The target is a DUF1922 domain-containing protein from Methanomassiliicoccales.

Target sequence: MSDMFGIVTCSECGRHRIIDLYDDVTKCPYCNNKAVTKDLNILFQDRDQSIVRDALTSMSGIKVEKKKVDRNIDPMSSLEYRVENVNDIKDKMVVIAKGLTDIQGTFTQEDVERFVPGKGEKCLKTMLDECMVYEVGYGRYRFY

Starting minibinder: SKLTAEVEDDEDGVSWKIYDEDGDLIDYGYYKSARSLLNLLSEFPDLDEEAREKFRSVIRKRNS

Structure prediction before any mutation:
């Protein structure tokens, strides 16, 4: 399983934006022009939104950079917060697996247990059964 | 140095605009899925709490 993001140009205002290529339709938030995703010319695409955003920033002469404040924000606490705001269990599993992989590179059943107390083993088994993650070493996993 | 946002949920998806401290638009887009919106939030840890709650509200709706 993977995401796919792409850069498109709005046909009305000419501004570039990132879209989710799995969305069937999209809308320019600036001028409200609607488009069918498959009809759009994709300038650059990648599974990783951050790579696509870096590409977008490179293309723009306008200040489109994220303000990455030089703060000591705990990535694990941020992930816990994001997980709490997802209701669907499968979407939650994706957020956990991708988040842990982004932060640590690999993760264990114990790492999953922190997010779903009492259900870490079942959750990890479901992640494996749904092909969300794969085992890279004994007891160590990664998001695809 | 905190970012603010406008978030608008319609039947098809979520429109969003992110502004810097000076009020300049620094990012904007339109996503339909909660997964893509969560990916977006991970890119902007500096969003203020009001902005984060606006995103959380629409993410909850799209997960239901």
């Amino acid at each position: 399983m993977s995401d796919m993001f792409g850069i498109v140009t709005c046909s009305e205002c000419g501004r570039h934006r990132i879209i989710d290529l799995y969305d069937d339709v999209t809308k320019c938030p600036y001028c409200n022009n609607k488009a069918v995703t498959k009809d759009l010319n994709i300038l650059f695409q990648d599974r990783d939104q951050s790579i696509v955003r870096d590409a977008l920033t490179s293309m723009s002469g306008i200040k489109v950079e994220k303000k990455k404040v030089d703060r000591n924000i705990d990535p694990m606490s941020s992930l816990e917060y994001r997980v709490e705001n997802v209701n669907d269990i499968k979407d939650k599993m994706v957020v956990i697996a991708k988040g842990l992989t982004d932060i640590q590179g690999t993760f264990t059943q114990e790492d999953v247990e922190r997010f779903v107390p009492g259900k870490g083993e079942k959750c990890l088994k479901t992640m494996l059964d749904e092909c969300m993650v794969y085992e890279v070493g004994y007891g160590r996993y990664r998001f695809y | 140095s905190k970012l603010t946002a406008e978030v608008e949920d319609d039947e098809d998806g979520v429109s969003w605009k992110i502004y810097d401290e000076d009020g300049d638009l620094i990012d904007y887009g339109y996503y339909k899925s909660a997964r893509s919106l969560l990916n977006l939030l991970s890119e902007f840890p500096d969003l203020d709490e009001e902005a984060r709650e606006k995103f959380r509200s629409v993410i909850r709706k799209r997960n239901s």

Every structure and binding effect described here was computed, not measured.

The first trial made the binder edits L40K and D46E. Helical Leu40 had grazed target Gln49 and Arg53, while loop residue Asp46 had no lasting contact. Predicted binding was much weaker, and no reliable pose emerged. Lysine may have disturbed hydrophobic packing within the binder, although the two edits were not separated.

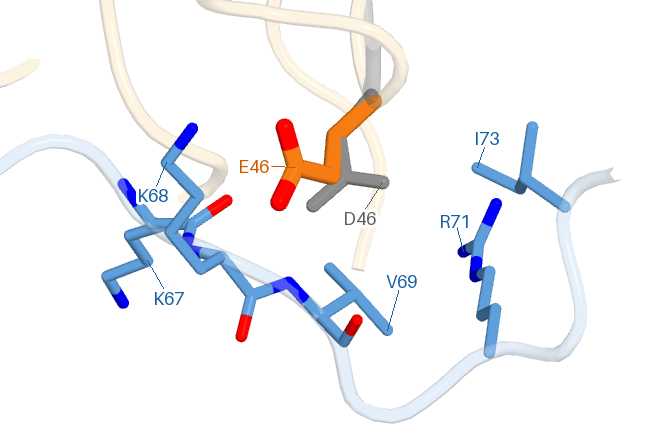
D46E overlaid on the earlier pose near target Lys67, Arg71 and Ile73, with the old side chain gray, the new orange and target residues blue. Here and below, any dashes link polar atoms that lie close in one sampled model; the description keeps to bonds found in a majority of the models.

Y31F and N39K came next. Strand residue Tyr31 had rested against target Phe5, Ile19 and Asp20 and hydrogen-bonded to Gln49; helical Asn39 had met Phe5 and Gln49. The pair came out behind in the prediction. In a shifted pose, Phe31 added target Ile18, but both positions lost their hydrogen bonds to Gln49, a possible cost.

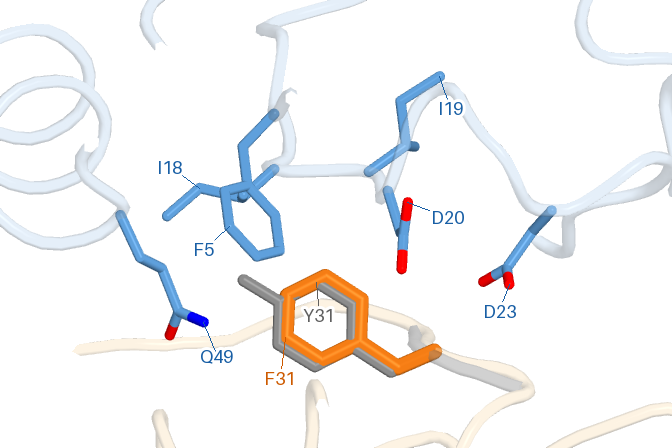
Y31F beside target Phe5, Ile18, Ile19 and Gln49.

The third trial paired Y31F with Y28M, replacing a strand tyrosine that lay against target Arg15, Arg17 and Pro29 and bonded to the His16 backbone. Predicted affinity was higher, and this design became the current lead. The binder shifted, with Met28 adding target Tyr30 and a backbone hydrogen bond to Ile18, which Phe31 also touched. Flexible methionine may have let the two proteins' strands pair more closely.

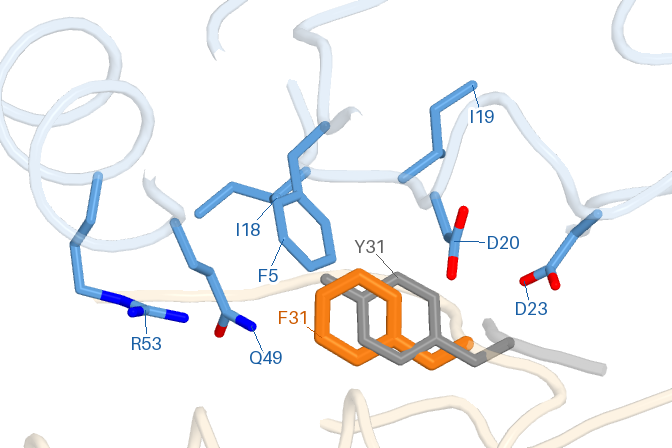
Y31F among target Phe5, Ile18, Ile19 and Asp20.

K17R, L40I, F44H and N63A were tried together. Lys17 had touched target Pro29, Phe44 had leaned on target Arg53, Leu40 was marginal, and Asn63 had no steady partner. A large predicted loss followed. Arg17 gained a bond to the Pro29 backbone, but His44 scarcely reached Arg53, suggesting that the phenyl ring's packing mattered.

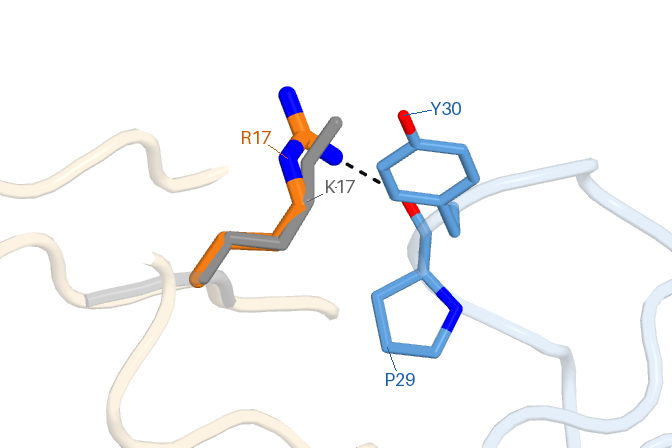
K17R beside target Pro29 and Tyr30.

Y30N and F31L replaced two strand aromatics: binder Tyr30 had covered target Thr26 and Lys27, and Phe31 the patch around target Ile19. Predicted binding was essentially unchanged, and the current lead stayed. Asn30 kept the backbone bond to target Ile18 and hydrogen-bonded to Thr26, while Leu31 retained target Phe5, Ile19 and Asp20. New polar contacts perhaps offset the reduced packing.

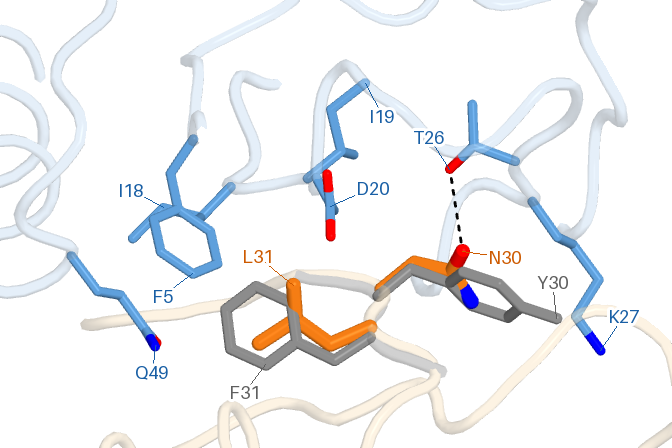
Y30N and F31L with target Phe5, Ile19, Thr26 and Lys27.

The sixth trial combined E8N, M28K, F31I and D46E. Glu8 and Asp46 had little or no target contact, whereas Met28 and Phe31 both engaged target Ile18 and its surroundings. Predicted affinity was far lower, with no dependable pose. One plausible cause was a positive lysine placed beside target Arg15 and Arg17.

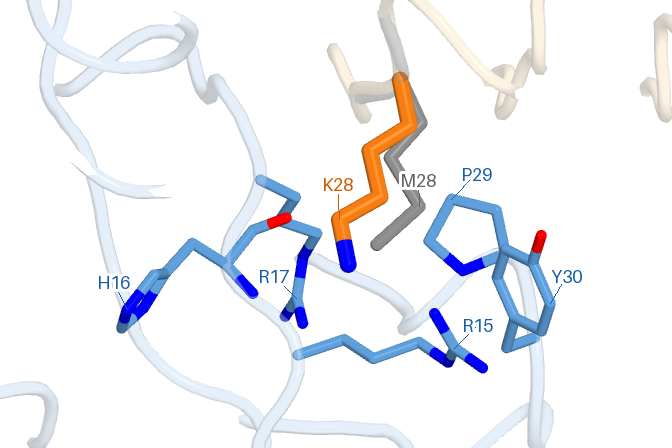
M28K overlaid on the earlier pose near target Arg15, Arg17 and Pro29.

D27L, N39K, E43D and D48S followed. Binder Asp27 and Glu43 had both formed salt bridges with target Arg53, Asn39 had touched target Gln49, and binder Asp48 had no steady partner. The predicted gain was large, and all four edits entered the current lead. In a shifted pose, Leu27 lay against target Arg53, Leu56 and Thr57. Lys39 paired with target Asp3 and touched Phe5, Asp43 kept the Arg53 bridge, and Ser48 remained free. Leucine probably suited the nonpolar parts of that target helix, but no single edit can take the credit; N39K had earlier been part of a predicted loss.

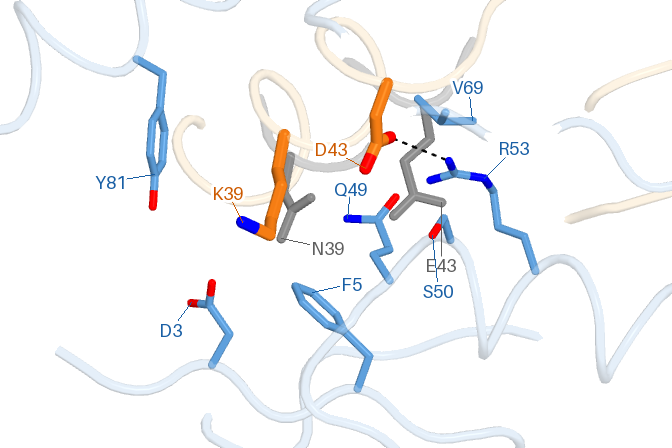
E43D and N39K with target Asp3, Phe5 and Arg53.

The eighth trial joined L27T to three reversions, M28Y, F31Y and K39N. The outgoing residues had contacted target Leu56, Pro29, Ile19 and Asp3, respectively. The variant came out far behind in the prediction and could not be placed reliably. Threonine may have covered the target helix poorly, while asparagine could not supply the salt bridge to Asp3.

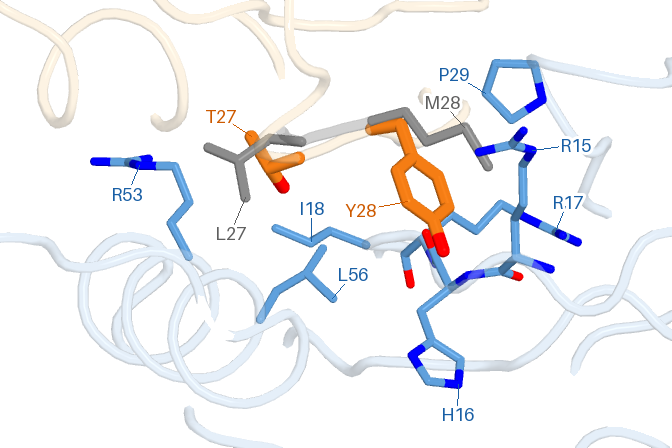
M28Y and L27T overlaid on the earlier pose near target Arg17, Arg53 and Leu56.

Next came K32Q, R35K, L40I and R60E. Lys32 had paired with target Asp24, and Arg35 with target Asp3 while touching Tyr81; Leu40 and Arg60 were peripheral on the binder. Predicted binding was weaker. Gln32 still hydrogen-bonded to Asp24, but Lys35 hardly reached Asp3. Losing two salt bridges to this acidic surface was the likely cost.

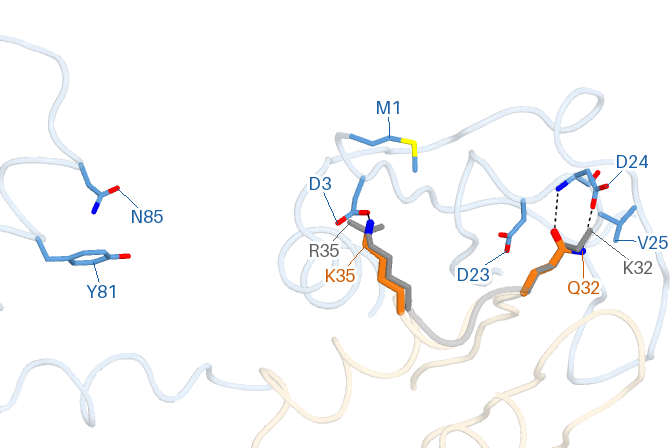
K32Q and R35K with target Asp3, Asp23, Asp24 and Tyr81.

D10V, I26Y, M28H and Y30I altered the binder's sheet. Asp10 had paired with target Lys27, Ile26 had touched target Ile62, and binder Met28 and Tyr30 had made the backbone bonds to target Ile18. Predicted affinity fell sharply. No trustworthy pose remained, so disrupted strand pairing is only a possible explanation.

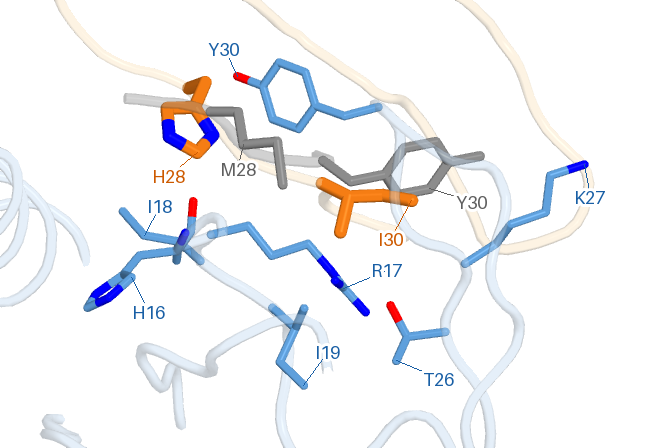
M28H and Y30I near target Arg17, Ile18, Thr26 and Lys27.

The eleventh trial made F31Y, S36Y, L38I and L40Y. Phe31 and Ser36 had shared target Phe5 and Asp20, Leu38 had met target Glu80 and Tyr81, and Leu40 had skimmed target Gln49. The result was a large predicted loss. The tyrosines hydrogen-bonded to target Gln49 or Asp3, but the pose moved, position 36 lost its Asp20 bond, and Ile38 met target Tyr144 instead. The added bulk probably crowded the interface.

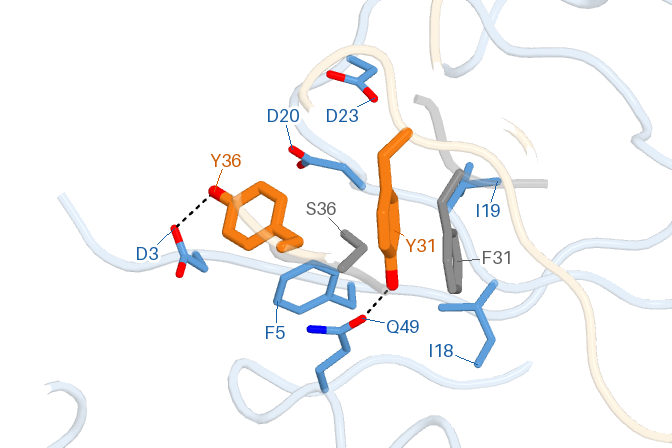
F31Y and S36Y with target Asp3, Phe5, Asp20 and Gln49.

M28R, F31H, K39I and F44I replaced residues that had contacted target Arg17, Ile19, Asp3 and Arg53, respectively. Predicted binding was far weaker, and the binder found no convincing placement. As with lysine earlier, arginine at 28 may have been repelled by the target's arginines, though the other edits also removed a charge and two phenyl rings.

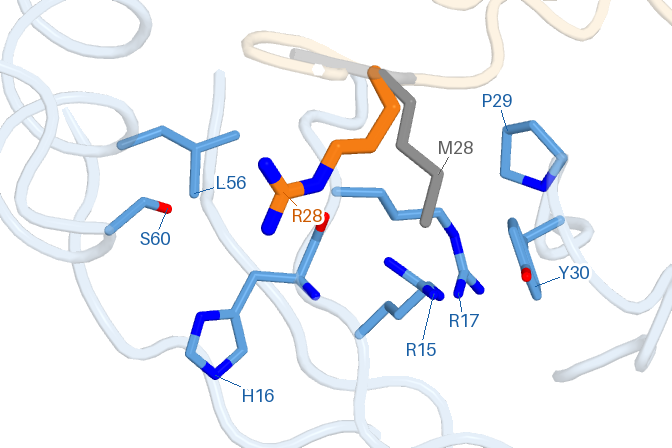
M28R overlaid on the earlier pose near target Arg15, Arg17 and Tyr30.

K17E and L25M changed a lysine resting on target Pro29 and a loop leucine that brushed target Arg15 and Tyr30. This pair finished far behind in the prediction. Glu17 scarcely met Pro29, Met25 had no stable partner, and binder Ile26, Arg35 and Leu38 each lost a contact. The modest local changes did not explain so large an effect.

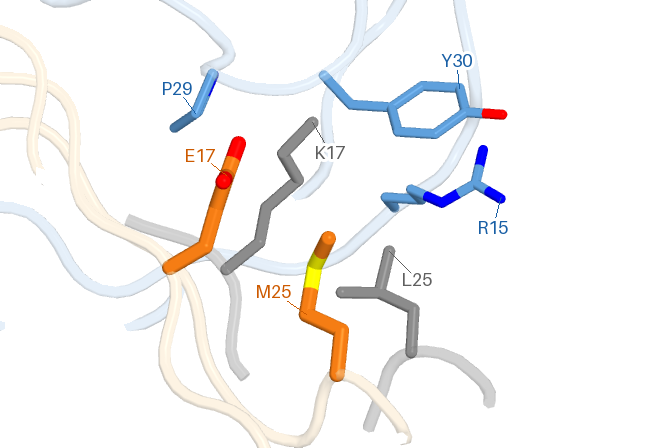
K17E and L25M near target Arg15, Pro29 and Tyr30.

The fourteenth trial made Y30L and D43Q. Binder Tyr30 had covered target Thr26 and Lys27, and Asp43 had paired with target Arg53. Predicted affinity was much lower. Leu30 lost Thr26, and Gln43 lost the salt bridge. Because position 30 had earlier tolerated asparagine, the missing charge seemed the likelier cause, though leucine also lacked asparagine's ability to bond to Thr26.

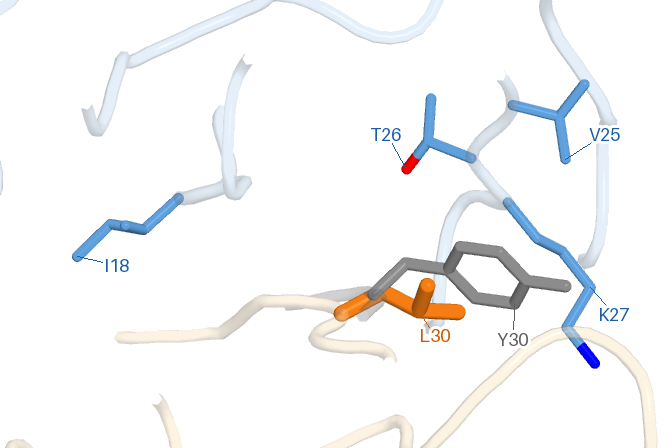
Y30L beside target Ile18, Thr26 and Lys27.

Y30H, F31I, L38Q and F44K replaced side chains lying against target Lys27, Phe5, Tyr81 and Arg53, respectively. A steep predicted loss resulted. His30 gained hydrogen bonds in a shifted pose, but Ile31 kept only target Ile19, Gln38 lost contact, and Lys44 hardly met Arg53. The polar gains apparently could not replace so much hydrophobic packing.

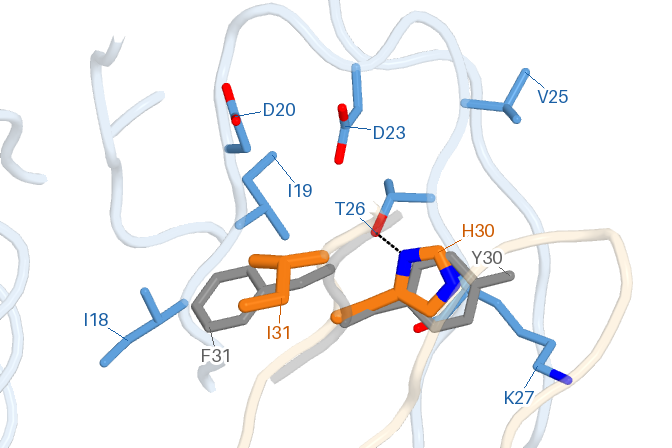
Y30H and F31I with target Ile18, Ile19, Thr26 and Lys27.

L38Y and R52S edited the binder's helices, where Leu38 had nestled against target Glu80 and Tyr81, and Arg52 had grazed target Asp74. Predicted binding weakened greatly. The pose moved, leaving Tyr38 only faintly touching target Val94 and Lys98, and Ser52 without a partner. Isoleucine and glutamine variants had also lost leucine's contacts at 38, suggesting a need for its particular shape.

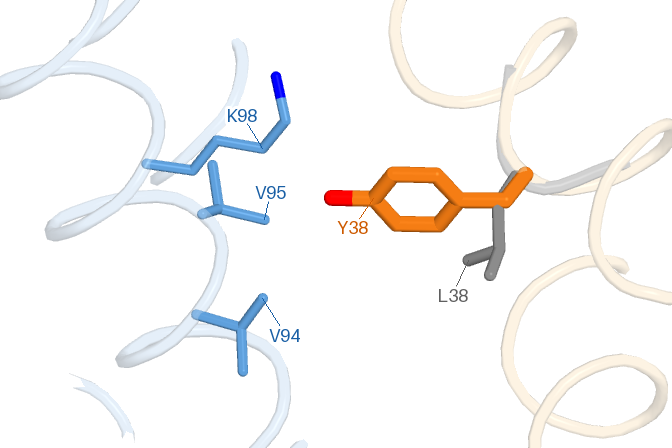
L38Y near target Val94, Val95 and Lys98.

W16L and F44D replaced aromatics that had rested on target Ile18 and Arg53, respectively. Predicted affinity was far lower. Asp44 formed a salt bridge with Arg53, but Leu16 lost Ile18, and in the shifted pose binder Leu27 left target Arg53 and Thr57. The new charge pair seemingly did not repay the lost packing.

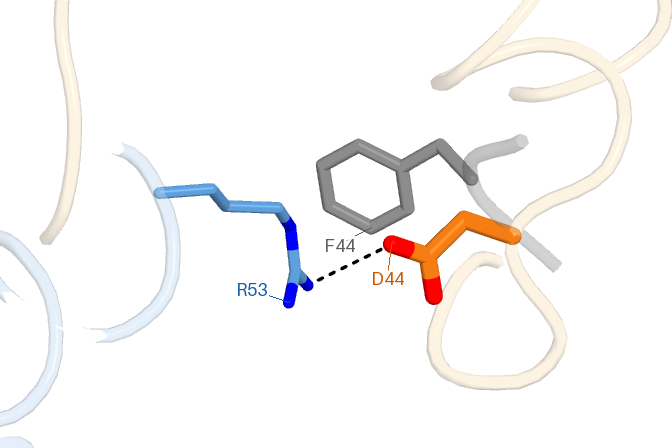
F44D beside target Arg53.

The best design overall came from the seventh trial. It carried D27L, Y28M, Y31F, N39K, E43D and D48S, and its predicted binding was far stronger than the starting design's.

Final sequence: SKLTAEVEDDEDGVSWKIYDEDGDLILMGYFKSARSLLKLLSDFPDLSEEAREKFRSVIRKRNS

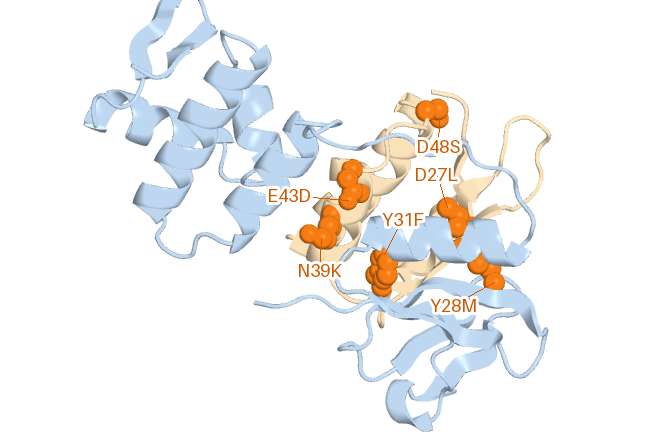
The final complex, with the target pale blue, the binder pale orange and side chains differing from the start as orange spheres.

The predictions favor a binder strand whose backbone pairs with target Ile18 through positions 28 and 30. Along it, they favor leucine at 27 against the target helix, flexible, uncharged methionine at 28, and phenylalanine at 31 against target Phe5 and Ile19. Asn30 with Leu31 was a comparable alternative to the two aromatics.

Around that strand, the preferred design matched charges: binder Lys32 to target Asp24, binder Arg35 and Lys39 to target Asp3, and binder Asp43 to target Arg53. It also kept the packing of binder Trp16, Lys17, Leu38 and Phe44. The predictions disfavor positive charge at 28, extra bulk around 36 to 40, and polar replacements for Phe44, even when new hydrogen bonds or salt bridges form. Because every trial combined edits, these preferences for individual positions remain inferences.